# Working through swaps in a minibinder for a DUF6894 protein

The surface this binder covers has a helix on one side, strands alongside it and a long loop on the other. Small alanines sit among acidic residues on the helix, the strands supply hydrophobic side chains, and the loop mixes aromatic, polar and charged groups. The target is a DUF6894 family protein from Devosia nitrariae.

Target sequence: MPHYFFDVENGSAFRDYVGRDLASLQAAKREADEALSAAVKNDLSRDTRRDIAINVRDEASIVVLRVALSYSATPPLPQG

Starting binder, 65 residues: HSAISAADYGMALDIQRFRVRKLRERIEEKRESGEPVSESELAQFERAKKYAEILEKEYLEALAQ

Folding the sequences together gives this model.
């Protein structure tokens, strides 16, 4: 079963050393899409304006897919 | 040394938590169906949990600054 790594770029770089066994690049794309969606959903209450990307890398360390979101959310500022 | 923000750690942590959840769900599905869980899958799950714990620690430390 193919093995894919999901490196995160969001102003900093987070290399995935674990990876996951997935049946296809399409499955890897779906996982990357879902992971980005989960991260954005959880981050909506913060004042975060970032590009975020997942680079999907294969076992040969080749980036075979890049999934990126550019979002700007202005959550309510804390009010005293 | 670049300063990694709490926001950067938080998003990376959310992605890792999602990935831990997917691995857990897959392993649970196999156990319920009687399909064997490979050593590779168990190792991936344990390492993913460990990495998420590291990211959570870094996130909390970044918030405290």
């Amino acid at each position: 079963m193919p093995h894919y790594f999901f490196d995160v770029e969001n102003g900093s770089a987070f290399r995935d050393y674990v990876g996951r066994d997935l049946a296809s690049l399409q499955a890897a794309k779906r996982e990357a899409d879902e992971a980005l969606s989960a991260a954005v959903k959880n981050d909506l209450s913060r004042d975060t304006r970032r590009d975020i990307a997942i680079n999907v890398r294969d076992e040969a360390s080749i980036v075979v897919l890049r999934v990126a979101l550019s979002y700007s959310a202005t959550p309510p500022l804390p009010q005293g | 040394h670049s300063a990694i923000s709490a926001a950067d750690y938080g998003m990376a942590l959310d992605i890792q938590r999602f990935r831990v959840r997917k691995l857990r769900e897959r392993i649970e599905e196999k156990r319920e169906s009687g399909e064997p869980v490979s050593e590779s899958e168990l190792a991936q799950f344990e390492r993913a949990k460990k990495y998420a714990e590291i990211l959570e620690k870094e996130y909390l430390e970044a918030l405290a600054q």

The binder's first helix makes most of the contacts, while its second helix meets the target's loop. All structures and binding outcomes here come from computation, and none has been measured.

Each variant makes one or two swaps in the working design, the most favorable sequence up to that point, and is compared with it. Target residues are always marked as such, and all others are the binder's.

## 1. R26T/L55Y

What does R26T/L55Y, with one swap in each helix, do to the starting binder?

The predicted effect is positive, and both swaps enter the working design. Position 26 only grazes target R20 before and after. Y55, like the leucine, rests against target F14, where a second aromatic ring may fit better. R19 also gains a hydrogen bond to the backbone of target F6. Because the swaps come together, neither can take the credit alone.

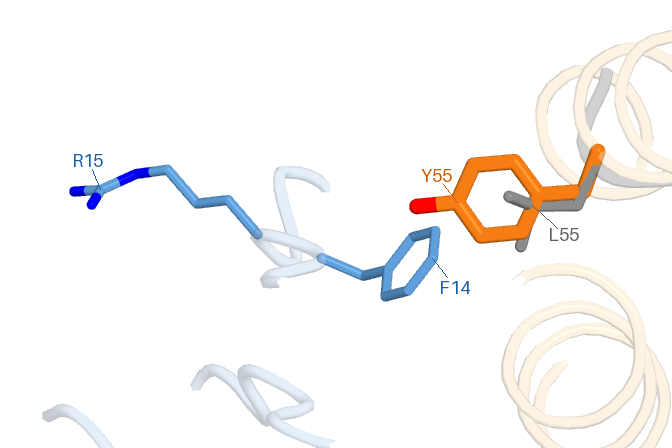
L55Y beside target F14 and R15, with the old side chain in gray, the new one in orange and target residues in blue. Dashes in these pictures mark polar contacts in a single prediction; the text goes by what most predictions agree on, which may be fewer bonds.

## 2. A7V/R19E

How does the first helix respond to A7V/R19E?

Predicted affinity falls sharply, and the pair is dropped. A7 lies at the fringe, by target R50, while R19 bonds to the backbone of target F6 and forms a salt bridge with target D16. The variant cannot be placed reliably on the target, so its contacts are unknown. Repulsion between E19 and nearby target acids is plausible, though V7 may contribute.

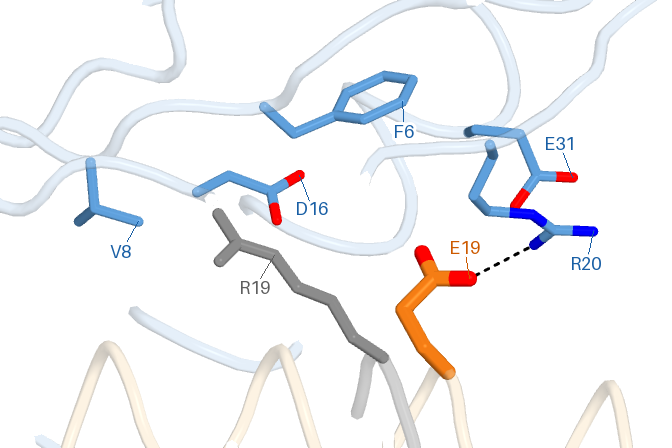
R19E with target F6, V8, D16, R20 and E31.

## 3. M11I

What happens when M11I puts a branched side chain in the first helix?

Predicted affinity hardly moves, so M11 stays. Isoleucine keeps methionine's contacts with target N10, R50 and I52 but gives up target A39 and D43. Elsewhere, D14 and Y59 reach target L44, and D14 loses a salt bridge with target R46. These changes may be minor or may cancel.

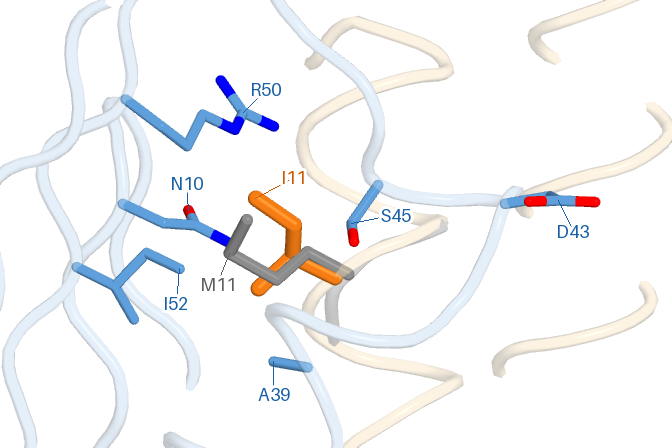
M11I among target N10, A39, D43, S45, R50 and I52.

## 4. T26V/Y51I

T26V/Y51I removes a hydroxyl from each helix and a ring from the second. What follows?

The computed effect is neutral, and the working design stands. Valine, like threonine, only brushes target R20. Y51 lies against target Y17 and V18, whereas isoleucine scarcely reaches the latter. New contacts, from I15 to target A35 and from Q44 to target R20, may compensate.

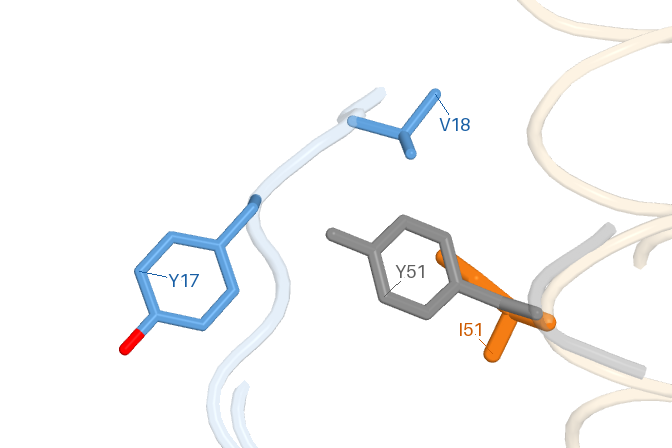
Y51I next to target Y17 and V18.

## 5. I15F

What does I15F do in the middle of the first helix?

It is computed to be unfavorable, and I15 remains. Isoleucine touches target V8 and A39, and phenylalanine adds target A35, L36, I52 and I54. More contact need not mean a better fit: the ring may crowd the space between the target's helix and strands. Consistent with a shifted interface, D14 loses its salt bridge with target R46, and R19 its bond to the backbone of target F6.

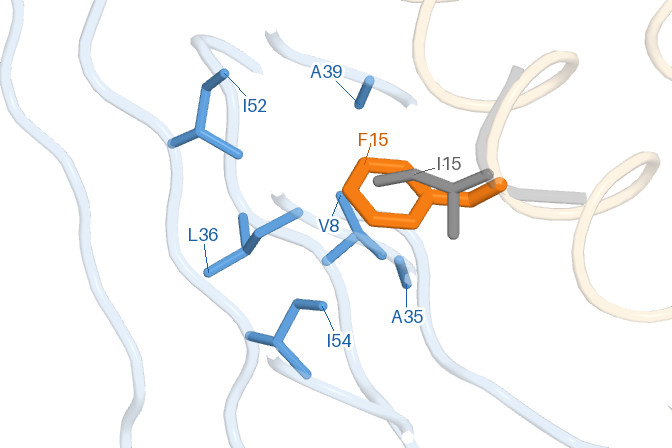
I15F among target V8, A35, L36, A39, I52 and I54.

## 6. L23H

How does L23H fare where the first helix meets the target's loop?

Predicted affinity rises, and H23 is carried forward. Both side chains lie against target R20. With histidine present, T26 gains a hydrogen bond to that arginine, while S40 loses one to target D21. A polar ring may suit this charged stretch better than leucine does.

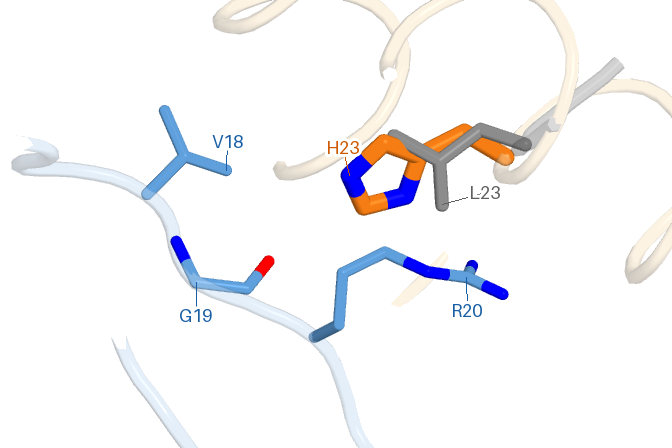
L23H beside target V18, G19 and R20.

## 7. Y9W

What comes of enlarging a ring early in the first helix with Y9W?

The swap is computed to be favorable and joins the working design. Tyrosine and tryptophan both contact target F14, and no other contacts change. The broader indole may cover that phenylalanine more fully, but the contacts alone do not explain the gain.

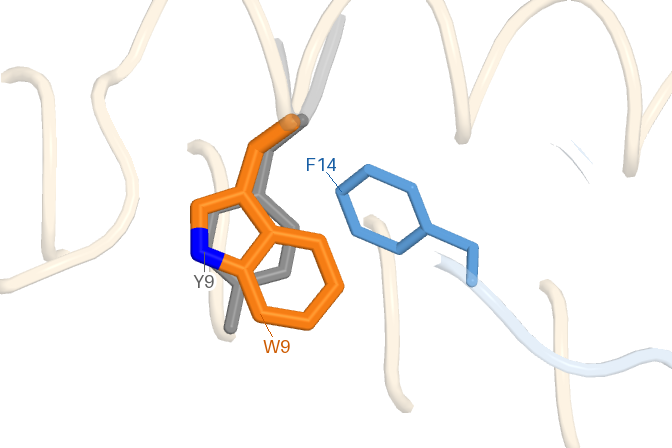
Y9W with target F14.

## 8. F18Y

F18Y adds a hydroxyl facing the target's helix. Does it matter?

Predicted affinity is essentially unchanged, so F18 is retained. Phenylalanine spans target E31, E34, A35 and A38. Tyrosine loses the last of these and forms a hydrogen bond with target E34, while K22 loses its salt bridge to that same glutamate. One polar interaction seems to replace another.

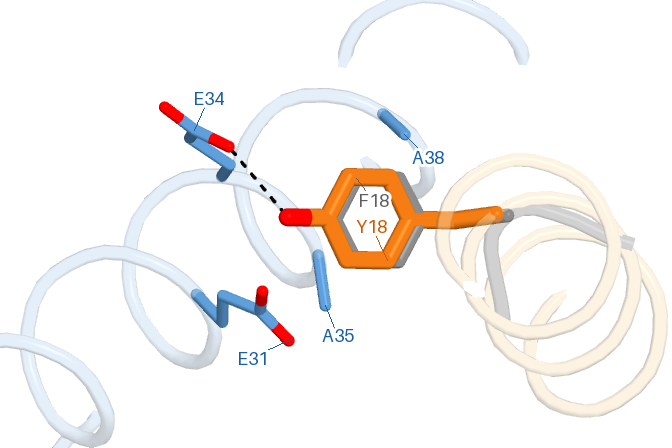
F18Y against target E31, E34, A35 and A38.

## 9. R19E/K22I

What is the result of replacing two basic residues in the first helix with R19E/K22I?

The predicted effect is negative, and neither swap is kept. E19 gives up arginine's contacts with target F6 and D16 and sits near the similarly charged target E31. I22 touches target R20 but lacks lysine's salt bridge with target E34. Both swaps plausibly worsen the charge match with the target's acidic helix, in unknown proportions.

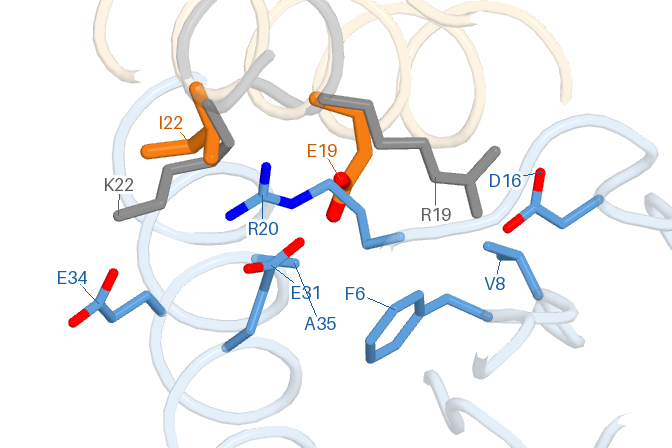
R19E/K22I with target F6, V8, D16, R20, E31, E34 and A35.

## 10. F18A/Y55H

F18A/Y55H changes an aromatic residue in each helix. How does it compare?

The pair is computed to be strongly unfavorable and is discarded. A18 reaches only target A35, leaving the rest of phenylalanine's patch on the target's helix. H55 has just a glancing contact with target F14, from which D8 also withdraws. Packing thins on both sides of the interface, which probably explains the loss without showing which swap costs more.

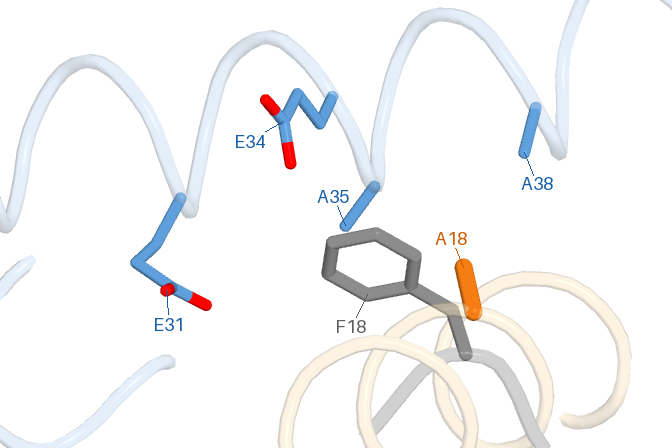
F18A opposite target E31, E34, A35 and A38.

## 11. I15V

What happens when I15V trims one carbon from this central side chain?

Predicted affinity holds level, and the working design keeps I15. Valine still meets target V8 and A39, although D14 slips away from target N42. Taken with I15F, this suggests that a compact aliphatic group suits the site better than a bulky ring.

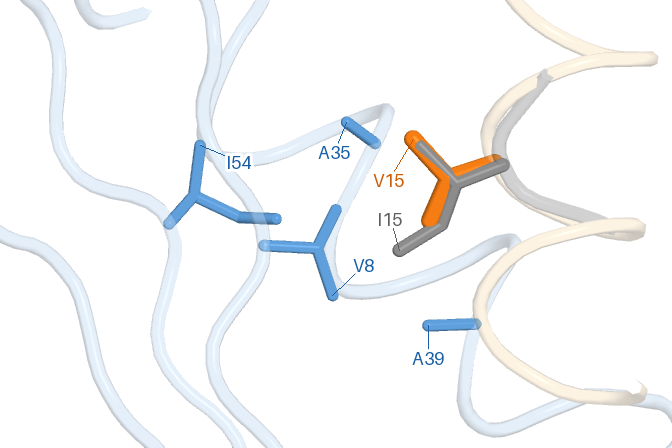
I15V among target V8, A35, A39 and I54.

## 12. R19L

How does an uncharged side chain fare at position 19, in R19L?

There is no clear predicted effect, so R19 stays. Leucine exchanges arginine's hydrogen bond to the backbone of target F6, and its contact with target D16, for packing against target F6. Arginine therefore appears replaceable. Any harm from R19E more likely comes from adding an acid than from removing a base.

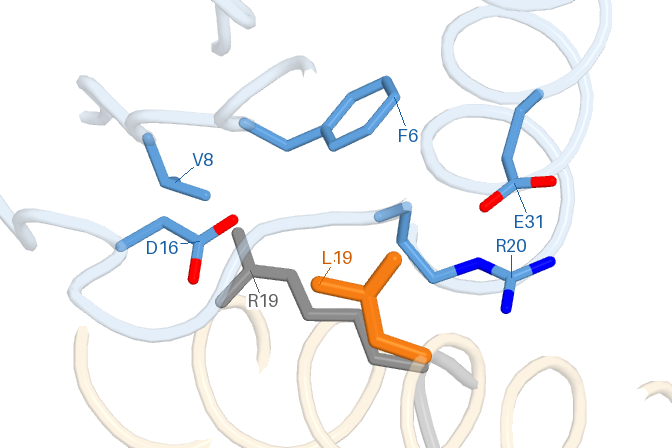
R19L with target F6, V8, D16, R20 and E31.

## 13. M11I

What does M11I do now that W9 and H23 are in place?

Once again it is computed to be neutral and is not adopted. Isoleucine keeps target N10, D43 and I52 and trades target A39 for target R50. F18 loses touch with target E31, and Y55 with target F14. The contacts do not explain why those losses cost so little.

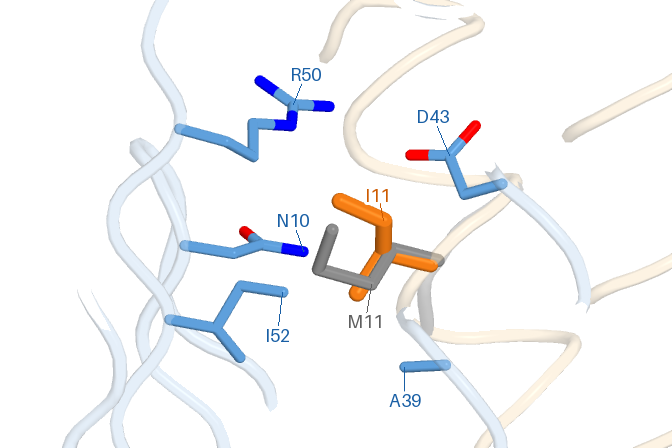
M11I beside target N10, A39, D43, R50 and I52.

## 14. M11L

And what about M11L, which branches farther from the backbone?

Predicted affinity stays about the same, leaving M11 in place. Leucine reproduces methionine's contacts with target N10, A39, D43 and I52, and the backbone of A7 gains a hydrogen bond to target R50. This site seems to accept several hydrophobic shapes of similar size.

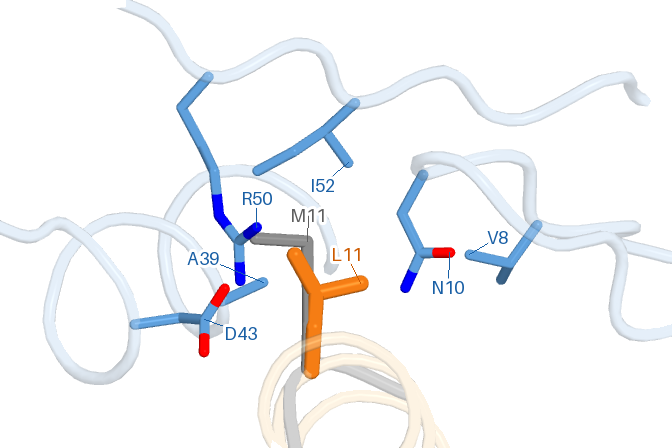
M11L among target V8, N10, A39, D43, R50 and I52.

## 15. I4M/H23L

I4M/H23L alters the binder's opening loop and returns position 23 to leucine. What is the outcome?

Predicted affinity falls, and the pair is set aside. M4 meets target S12 and F14, just as isoleucine does. L23 still touches target R20 but lacks the hydrogen bond that H23 now makes to the backbone of target G19. Since L23H alone is favorable in the predictions, its reversal is the likelier cause, although M4 is untested by itself.

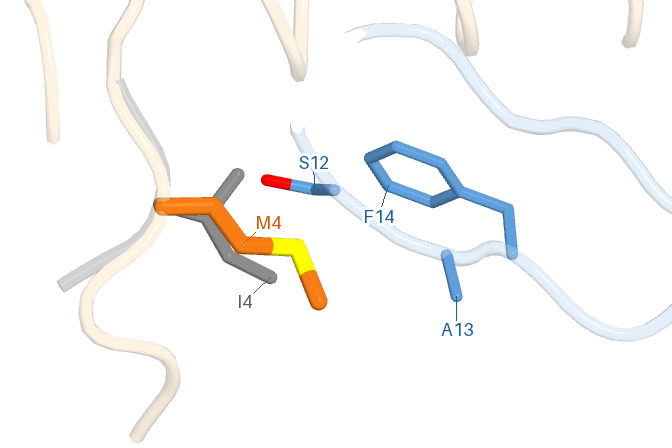
I4M near target S12, A13 and F14.

## 16. K22Y/T26L

What does K22Y/T26L do toward the end of the first helix?

It is computed to be unfavorable, so K22 and T26 remain. Y22 keeps contact with target E31, but the salt bridge to target E34 and a backbone hydrogen bond with target R20 disappear. L26 cannot replace threonine's hydrogen bond to that arginine. R19 gains salt bridges with target D16 and E31, apparently too little to offset the lost polar links.

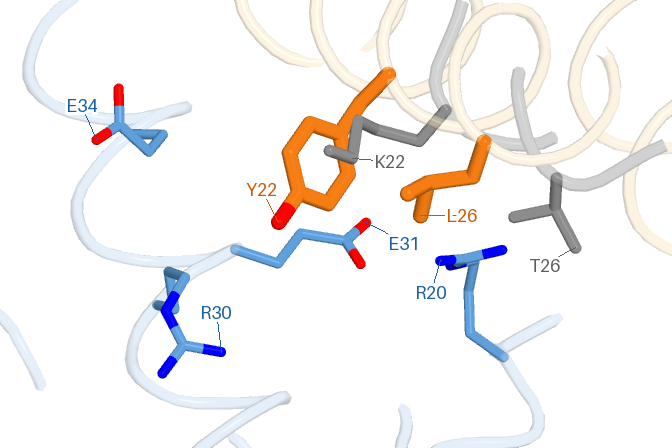
K22Y/T26L with target R20, R30, E31 and E34.

## 17. D14N

D14N removes a negative charge from the first helix. How does the prediction respond?

Computed affinity shows no real change, and D14 is kept. Aspartate touches target N42 and lies near the acidic target D43. Asparagine avoids that repulsion and bonds to the backbone of target A38. Meanwhile M11 loses contact with target N10 and D43, which may cancel any benefit.

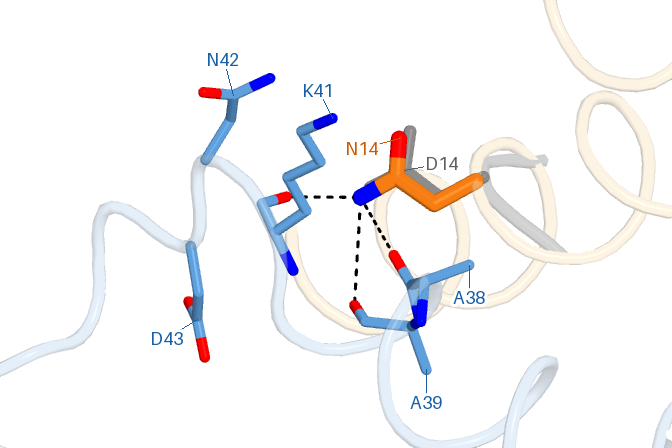
D14N beside target A38, A39, K41, N42 and D43.

## 18. D8Y/K22R

What follows when D8Y/K22R changes two charged positions in the first helix?

The predicted effect is negative, and the working design is unchanged. Y8 still lies along the target's loop but lacks aspartate's hydrogen bond to target S12 and salt bridge with target R50. Nearby, I4 loses its hold on target S12 and F14. R22 pairs with target E31 in place of target E34 and approaches the positive target R20. Either swap could be responsible.

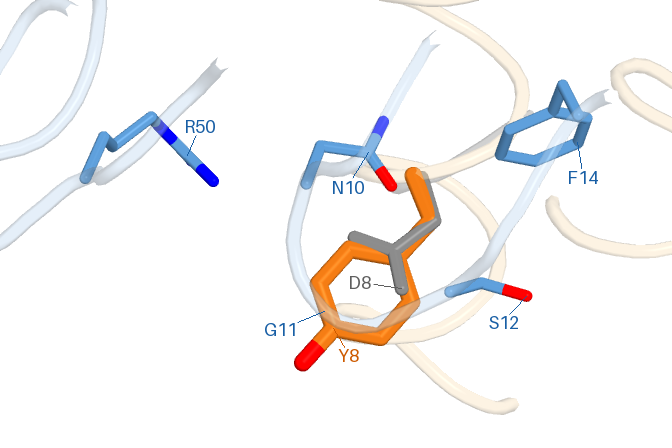
D8Y with target N10, G11, S12, F14 and R50.

## 19. Y55V

What does Y55V do in the second helix?

Predicted affinity falls steeply, so Y55 stays. Tyrosine rests against target F14, whereas valine makes no lasting contact with the target. D8 also loses target F14, Y51 loses target Y17, and H23 loses its bond to the backbone of target G19. This single swap suggests that a large side chain here helps seat the binder along the whole loop. Valine's low helix propensity may add to the cost.

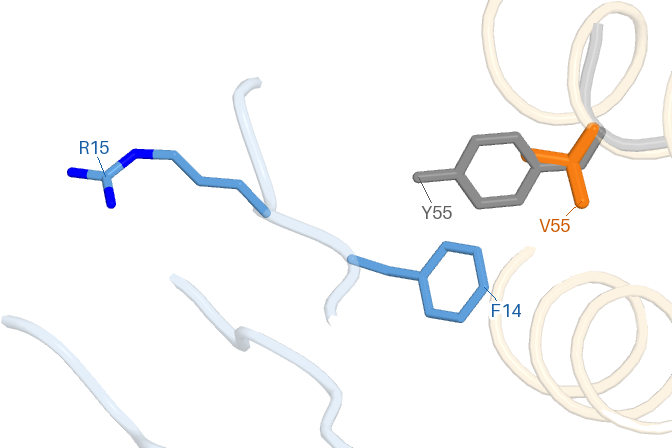
Y55V beside target F14 and R15.

## What this target wants from a binder

The best design overall carries Y9W/L23H/R26T/L55Y. Its predicted affinity is far above that of the starting binder, and its interface is modelled with confidence.

Final sequence: HSAISAADWGMALDIQRFRVRKHRETIEEKRESGEPVSESELAQFERAKKYAEIYEKEYLEALAQ

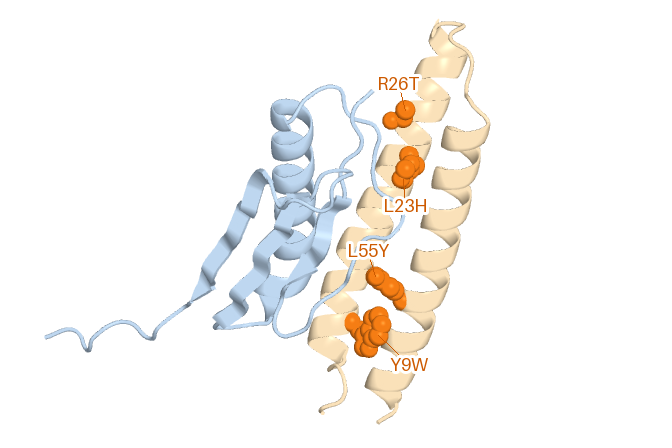
The final complex, with the target in pale blue, the binder in pale orange and the side chains that differ from the start as orange spheres.

The predictions favor large aromatic side chains around target F14. Tryptophan is preferred to tyrosine at position 9, and tyrosine is strongly preferred to valine at 55. I4, D8 and A12 complete this patch, with D8 adding polar links to target S12 and R50.

Against the target's helix and strands, they favor hydrophobic groups sized to the site: methionine, leucine or isoleucine at 11, isoleucine or valine at 15, and phenylalanine or tyrosine at 18. Around target G19, R20 and E34, they favor polar partners, namely H23 and probably K22 and T26. The evidence for D8, K22, T26 and the need for a ring at 18 comes from paired swaps and is less certain.

The predictions argue against phenylalanine at 15, valine at 55 and leucine at 23, and probably against an acid at 19, where arginine and leucine both serve. They also give little reason to pursue an extra contact or hydrogen bond for its own sake, since neighboring residues often lose one in exchange.